Exploring a minibinder against the mitochondrial 10 kDa heat shock protein

Our target is the mitochondrial 10 kDa heat shock protein.

Here is the target sequence: IKFLPLFDRVLVERFTAETVTKGGIMLPEKSQGKVLQATVVAVGPGSVTQKGEIHPVSVKVGEKVLLPEYGGTKVILDDKDYFLFRDADILGKYVE

And here is the minibinder we start from: SSDDDQRYFRILMRISEDFEQAKSAEELRRNIDRYIRENPEFADLIRRERSEAILMYRAMYGQ

Here is the predicted structure of the unmutated complex.
């Protein structure tokens, strides 16, 4: 993918629903409707303050994040679904 | 509005490419102004992007 998100936008790819577990046992969907976990695919340079300082986004490419249940913009790049969020709207990132 | 979201996203993609390739804030502004003329239904949204893009460009490149 060759898209640099503008400003403090973050491009993410939601996890696919897992239908296979160890031994082929299916687990119930954790959240009916939406997968809220995603991987950061691209990040913008951040936001600029009134003093002209650049505040980088809080996440990096490759990190796993938790998305809000609502919001974000679905975008299609190269026939694949992605979502565009402002950095401040991302609920958190998984560490370790 | 899914179609509108995709059309506006494509405009954002063009602005992003111009931001990386422009040699001056004035060149970036001219390109974005063209997108406003070409896409009147998004003009107010693109004008907001223009304001932030110029500010960020100057902050990053010392213009």
């Amino acid at each position: 993918i060759k898209f640099l998100p503008l400003f403090d936008r973050v491009l993410v790819e939601r996890f696919t629903a897992e239908t296979v577990t160890k031994g082929g046992i299916m687990l119930p969907e954790k959240s009916q409707g939406k997968v809220l976990q995603a991987t950061v695919v691209a990040v913008g340079p951040g936001s600029v303050t009134q003093k002209g300082e650049i505040h980088p986004v809080s996440v990096k490419v490759g990190e796993k994040v938790l998305l809000p249940e609502y919001g974000g913009t679905k975008v299609i790049l190269d026939d694949k679904d992605y979502f565009l969020f402002r950095d401040a709207d991302i609920l958190g990132k998984y560490v370790e | 509005s899914s179609d509108d979201d995709q059309r506006y996203f494509r405009i954002l993609m063009r602005i992003s490419e111009d931001f990386e390739q422009a040699k001056s804030a004035e060149e970036l502004r001219r390109n974005i102004d063209r997108y406003i003329r070409e896409n009147p239904e998004f003009a107010d949204l693109i004008r907001r992007e223009r304001s932030e893009a110029i500010l960020m460009y100057r902050a990053m490149y010392g213009q």

Every structure and binding outcome here is a computed prediction, with nothing measured.

We begin with I46L, in the binder's third helix, where the isoleucine makes no lasting contact with the target. This replacement is predicted to make the design bind far better. The leucine makes no lasting contact either, so the interface doesn't explain the gain. Perhaps leucine, which suits a helix better than beta-branched isoleucine, steadies the fold. This variant becomes the parent sequence, the best design so far, on which we build until another beats it.

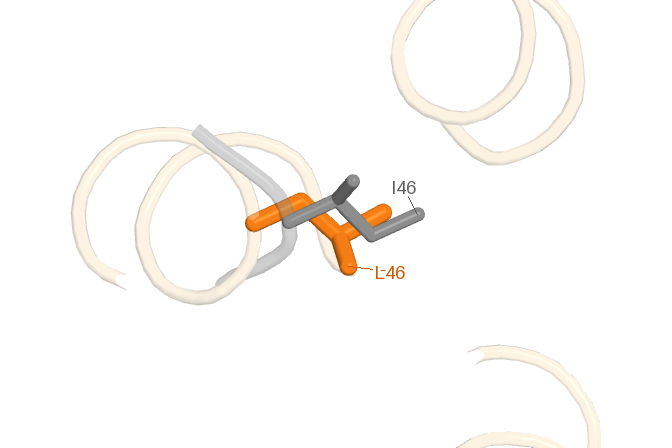
Binder replacement I46L, old side chain gray and new one orange, with no target residue near enough to be drawn in blue. Each close-up shows one of several predicted models, with close polar atoms joined by dashes; the text counts only contacts that most of the models share.

Next come L12V, A53T and A59R. In the first helix, binder L12 rests on target L6; in the third, A53 meets target F7 and A59 meets target G52 and I54. The short version: likely much worse binding. The variant has no reliable placement on the target. Larger side chains may crowd the two alanine sites, or valine may fall short of L6. We keep the parent sequence.

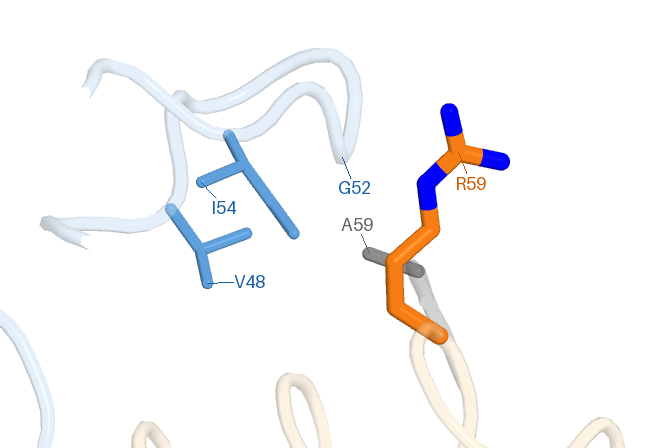
Binder replacement A59R, with target V48, G52 and I54.

Now take F9M with L55A. Binder F9, in the first helix, sits among target F3, V75, L77 and L84, while L55, in the third, lies against target V48. The predicted interaction suffers badly. Methionine touches target T73, V75 and L84 but misses F3 and L77, and alanine still reaches V48. Binder Q6 loses its hydrogen bond to target I76, although binder E52 gains a salt bridge to target R86. Thinner hydrophobic packing is a plausible cause.

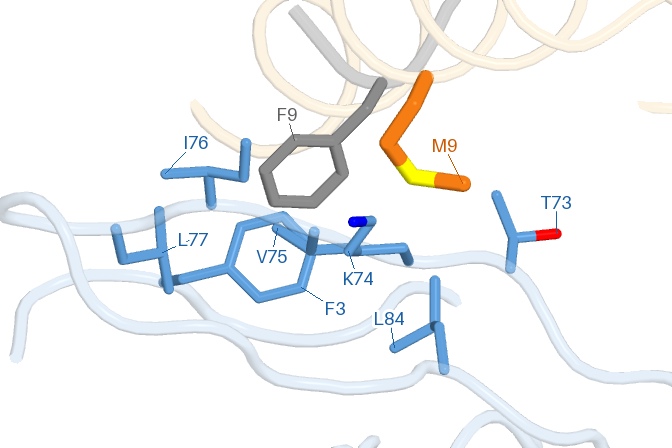
Binder replacement F9M, among target residues including F3, T73, V75, L77 and L84.

The next variant combines S2D, L46I and R48E, at binder positions with no stable target contact. With these, the binder is expected to grip far less well. The new residues also stay off the target, and the salt bridge to target R86 appears again. Since L46I undoes our earlier gain, it is the natural suspect, though the added negative charge may contribute.

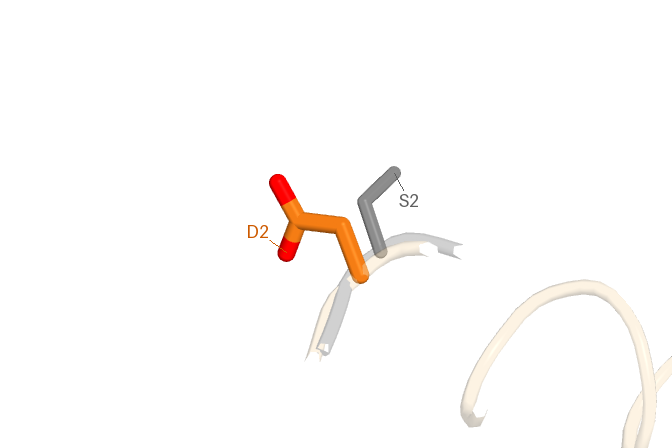
Binder replacement S2D, with no target residue close enough to show.

Consider S16F, E49R and M56L. Binder S16, in the first helix, nestles against target F3 and L6 and hydrogen-bonds to the backbone of target L4. In the third helix, E49 forms a salt bridge with target R9, and M56 lies across target F7, S47, V48 and I54. This variant is predicted to be a far worse binder than the parent sequence, and its position on the target is uncertain. Each replacement could hurt: phenylalanine has no hydroxyl, arginine would face another arginine, and leucine is less flexible than methionine.

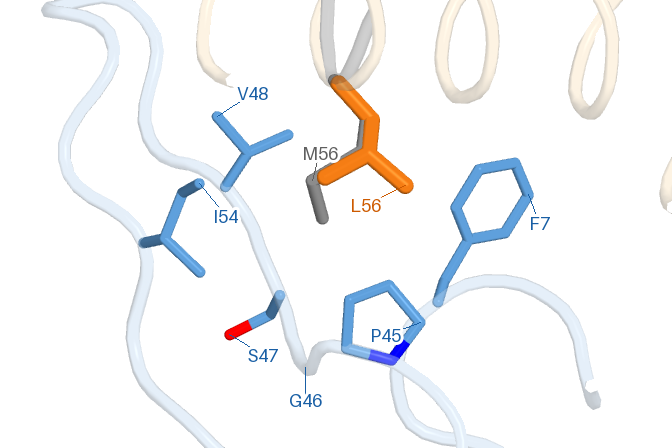
Binder replacement M56L, laid onto the parent's pose, with target residues including F7, S47, V48 and I54.

We turn to Q6E, S16Y and M60E. Binder Q6, in the first helix, hydrogen-bonds to the backbone of target K74 and I76, S16 bonds to target L4, and M60, in the third helix, grazes target P45 and I54. Together these replacements make modelled binding far worse. No dependable complex emerges. Glutamate cannot donate hydrogen bonds as glutamine does, and tyrosine may be too large for the serine's place, so both holds on the target backbone could be at risk.

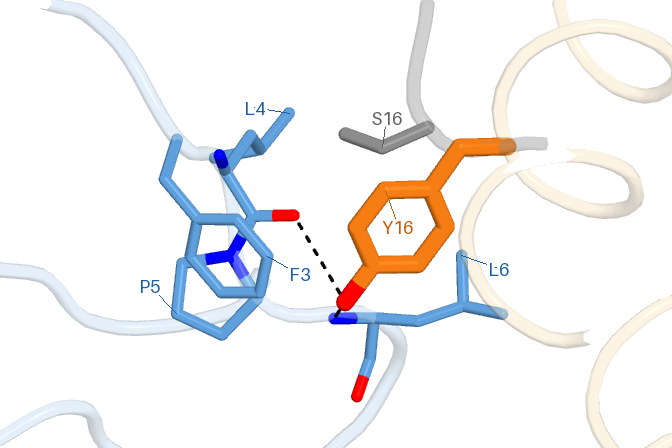
Binder replacement S16Y, with target F3, L4, P5 and L6.

What about F9A alone? The binder's ring, remember, contacts target F3, V75, L77 and L84. In short, the prediction is much worse binding. Alanine only brushes target K74 and V75, and binder D5 comes away from target T73, while the salt bridge to target R86 forms again. With a single replacement, we can reasonably infer that filling this hydrophobic patch matters.

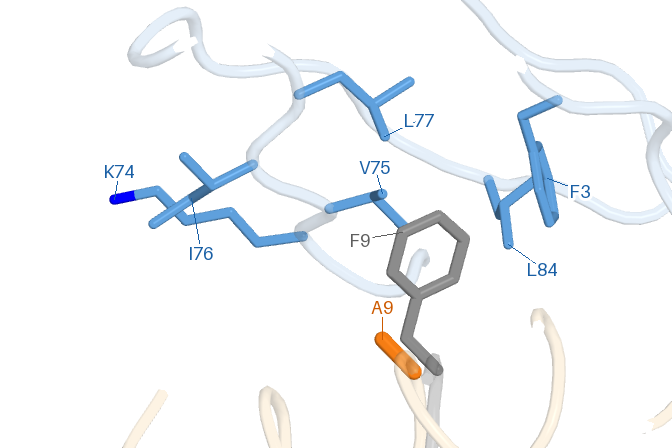
Binder replacement F9A, with target residues including F3, K74, V75, L77 and L84.

Another single replacement, E49N, changes the binder glutamate that pairs with target R9. The computed interaction suffers greatly, and we get no trustworthy picture of the new contacts. Asparagine is shorter and neutral, so it cannot make a salt bridge, which suggests that this charge pair helps hold the third helix on the target.

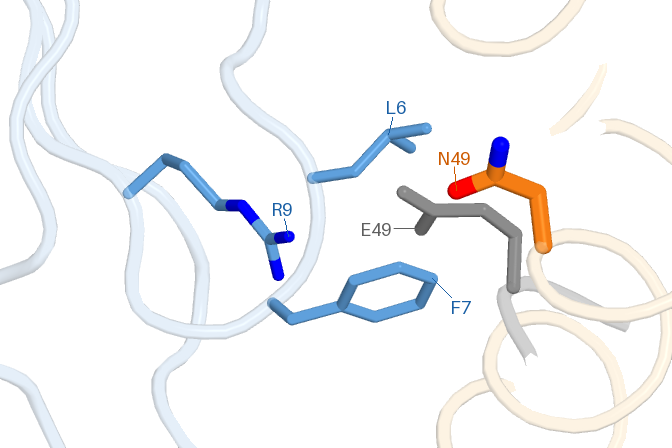
Binder replacement E49N, with target L6, F7 and R9.

Now pair Q6E with A53W. Binder Q6 bonds to the backbone of target K74 and I76, and A53 sits against target F7. With this pair, the binder's predicted grip is far weaker, and it finds no convincing seat. Tryptophan may not fit where a methyl group sufficed, but Q6E gives up a hydrogen bond donor, and we cannot separate the two.

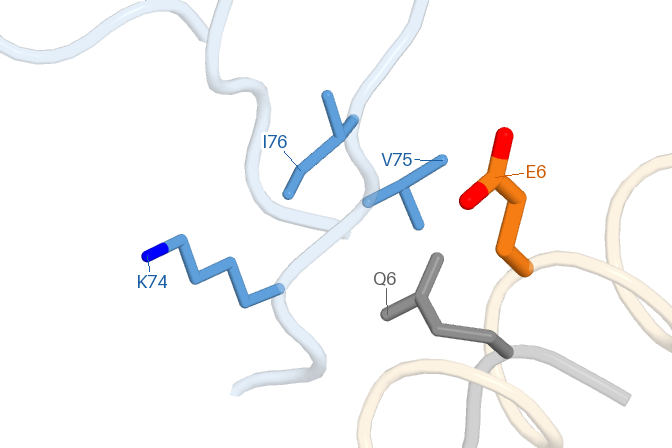
Binder replacement Q6E, with target K74, V75 and I76.

Next are F9L, L12F and A59Q. Binder F9 fills the patch around target V75, L12 touches target L6, and A59 faces target G52 and I54. We expect a far poorer binder than the parent sequence. The modelled arrangement is too uncertain to read. Leucine might underfill the ring's site, while the other two side chains might overfill theirs.

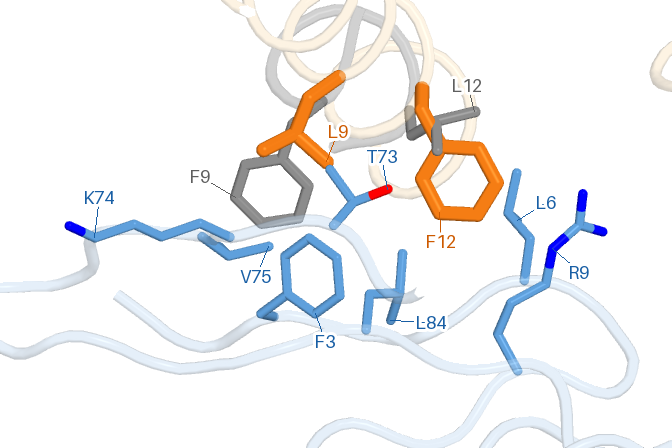
Binder replacements F9L and L12F, with target residues including F3, L6, R9, V75 and L84.

I15T and S16L change neighbors in the binder's first helix. Both old residues touch target L6, and the serine also meets target F3 and bonds to target L4. These replacements make predicted binding much worse, with no clear docking position. Threonine offers less hydrophobic surface, and leucine trades the serine's hydroxyl for bulk; either could loosen the hold on this stretch of the target.

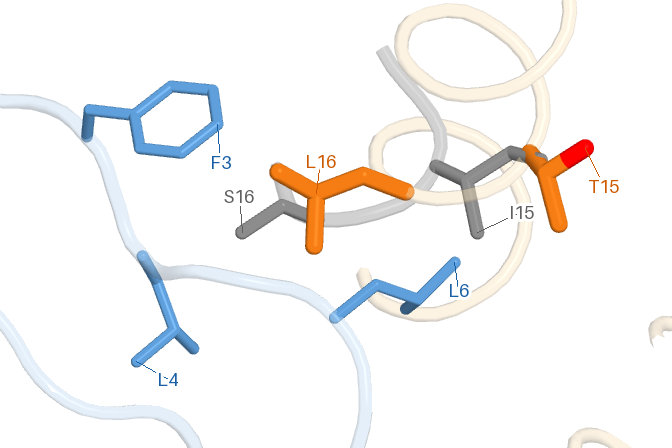
Binder replacements S16L and I15T, with target F3, L4 and L6.

We return to the binder ring that lies among target F3, V75, L77 and L84, this time with F9Q. The short version: likely far worse binding. The new contacts cannot be assigned with confidence. A polar amide is probably a poor partner for these oily side chains, in keeping with the idea that this site wants a large hydrophobic residue.

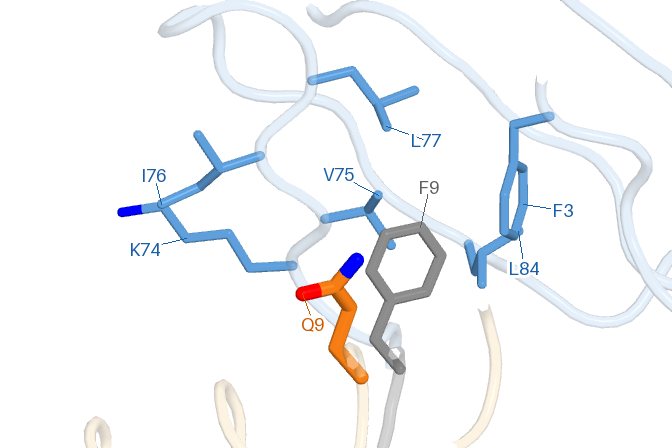
Binder replacement F9Q, with target residues including F3, V75, L77 and L84.

Now take D4A with L55E. Binder D4, early in the first helix, has no lasting target contact, and L55 leans on target V48. The predicted interaction benefits. Alanine stays off the target, and glutamate still lies against V48. Binder E52 gains its salt bridge to target R86, and binder A59 trades target G52 for V48. That bridge also appeared in variants that fared poorly, so it is no full explanation. Alanine may stabilize the helix, or glutamate may suit a partly exposed site. Both replacements enter the new parent sequence.

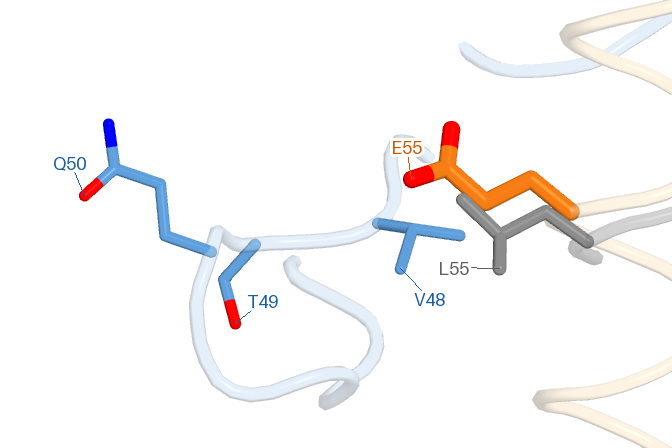
Binder replacement L55E, with target V48, T49 and Q50.

On that background come I15V, E52K and A59S. Binder I15 touches target L6, and A59 touches target V48 and I54. Binder E52, in the third helix, rests on target F7 and pairs with target R86, though it is also near the negatively charged target D8. With these replacements, the binder is predicted to grip far worse, and no reliable complex forms in the model. Lysine could be repelled by R86, and the other two changes may weaken hydrophobic contacts.

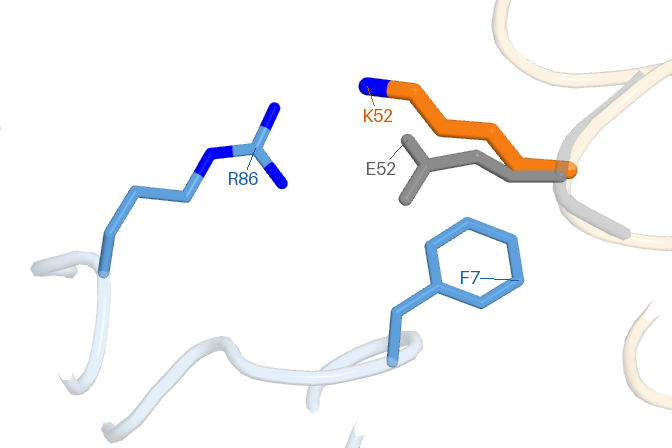
Binder replacement E52K, with target F7 and R86.

Consider F9I, E49Q and A53N. These change the binder's ring against target F3, V75 and L84, its salt bridge to target R9, and its methyl group against target F7. This is computed to be a much worse binder than the parent sequence. Its placement is unresolved. Glutamine removes the charge, as asparagine did earlier, and isoleucine lacks the ring's broad face, so several causes are plausible.

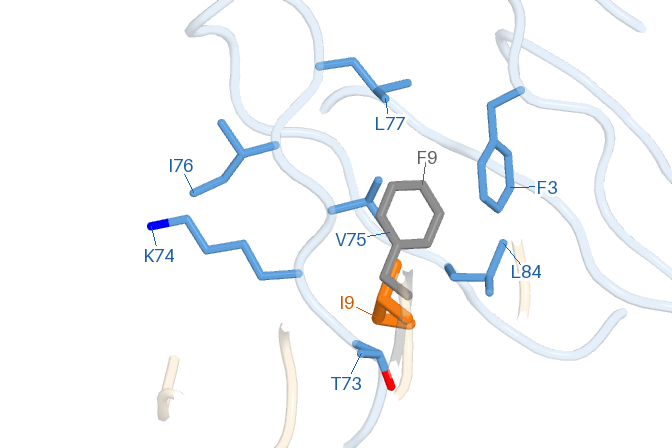
Binder replacement F9I, with target residues including F3, V75, L77 and L84.

Next we have E52V and A59V. Binder E52 lies by target F7, D8 and R86, and A59 meets target V48 and I54. The modelled interaction suffers heavily. Binder V52 keeps the F7 contact and removes the like charge near D8, but loses the salt bridge to R86. Binder V59 keeps both its partners and adds target G52. The lost bridge may be the cost, or that extra contact may really be crowding.

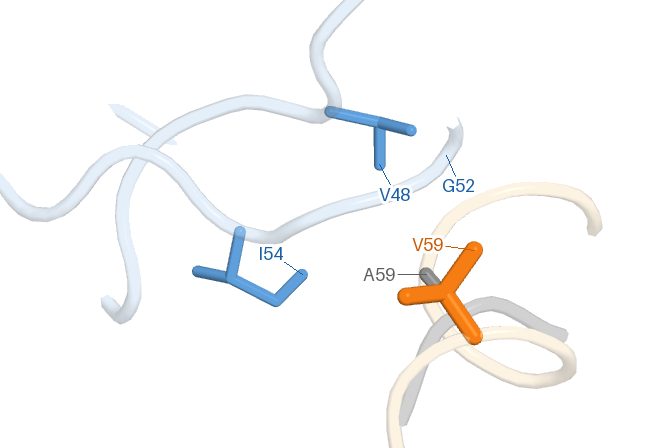
Binder replacement A59V, with target V48, G52 and I54.

What happens with I15K, where the binder's isoleucine lies against target L6? In brief, binding is likely far worse. The variant cannot be positioned with any certainty. Lysine would put a charge beside a leucine, and we can infer that this spot prefers a hydrophobic partner.

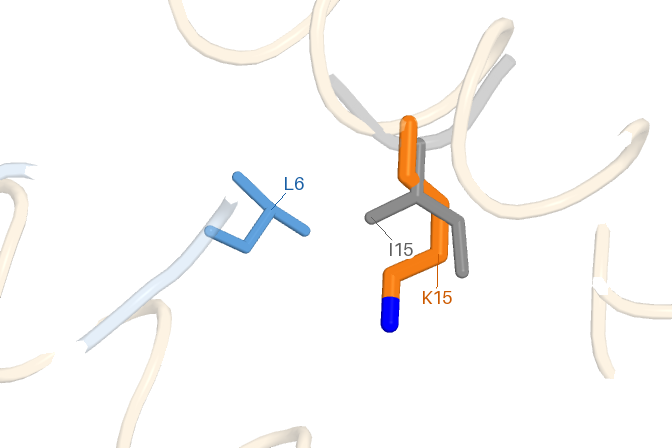
Binder replacement I15K, with target L6.

Staying in the first helix, we have L12E and M13L. Binder L12 touches target L6, and M13 reaches target F3 and L77. The predicted interaction suffers severely, leaving no credible set of contacts. A charge beside L6 is again a plausible cause, although leucine may also lack the methionine's reach.

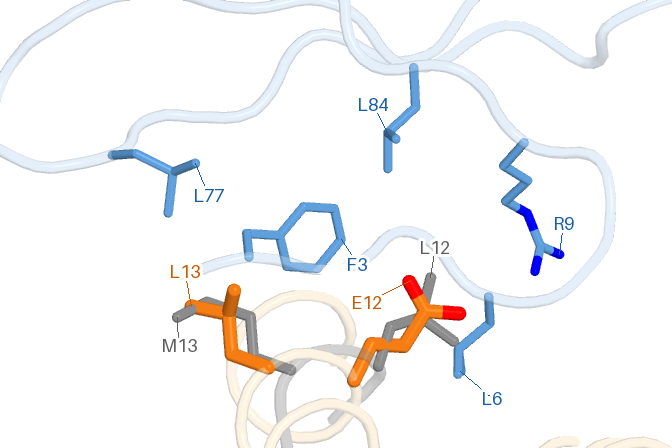
Binder replacements L12E and M13L, with target F3, L6, R9, L77 and L84.

Now combine R10Y, I54L and E55R. Binder R10, in the first helix, and binder I54, in the third, have no persistent target contact, while E55 rests on target V48. With these, the binder is expected to grip better. R55 keeps the V48 contact and adds a hydrogen bond to the backbone of target T49. Binder Y10 just grazes target I76, L54 stays clear, and binder Q6 loses a contact with target V75. The new hydrogen bond may explain the gain, but no variant isolates it. We carry all three replacements forward.

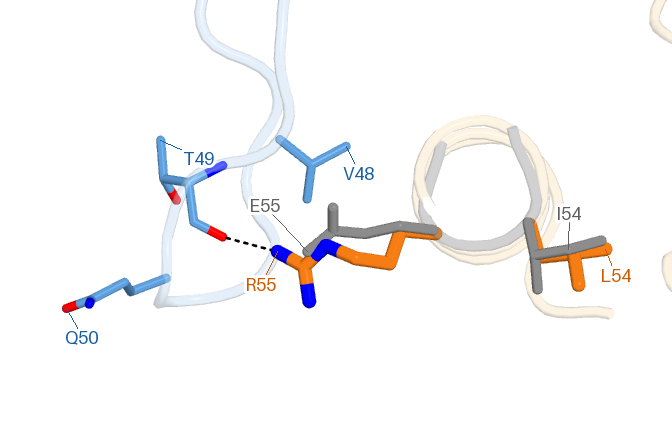
Binder replacements E55R and I54L, with target V48, T49 and Q50.

That variant is our best design overall. It differs from the start by D4A, R10Y, I46L, I54L and L55R, and it is predicted to bind far better, with a confidently modelled interface.

Here is its sequence: SSDADQRYFYILMRISEDFEQAKSAEELRRNIDRYIRENPEFADLLRRERSEALRMYRAMYGQ

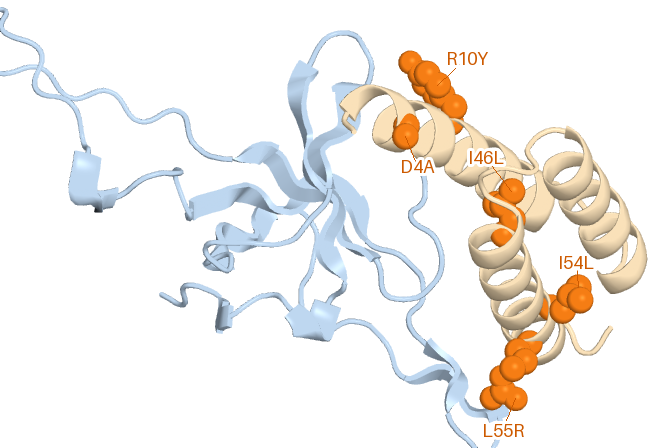
The final complex, target pale blue and binder pale orange, with side chains that differ from the start as orange spheres.

So what does this target want? On the binder's first helix, the predictions favor phenylalanine at position 9 for the patch of target F3, V75, L77 and L84, and hydrophobic I15 against target L6, with L12 and M13 alongside. They favor keeping Q6 and the small S16, which hydrogen-bond to the target backbone. On the third helix, they favor glutamates at 49 and 52 facing target R9 and R86, small alanines at 53 and 59, and M56 spanning target F7 to I54. The evidence is firmest for binder F9, I15 and E49, each of which we see replaced alone.

The predictions also favor leucine at binder position 46, away from the target, and accept a long side chain of either charge at 55, where arginine reaches the backbone of target T49. What they suggest avoiding is shrinking the binder's ring at 9, placing a charge against target L6, giving up either salt bridge, and putting bulk at binder positions 16, 53 and 59.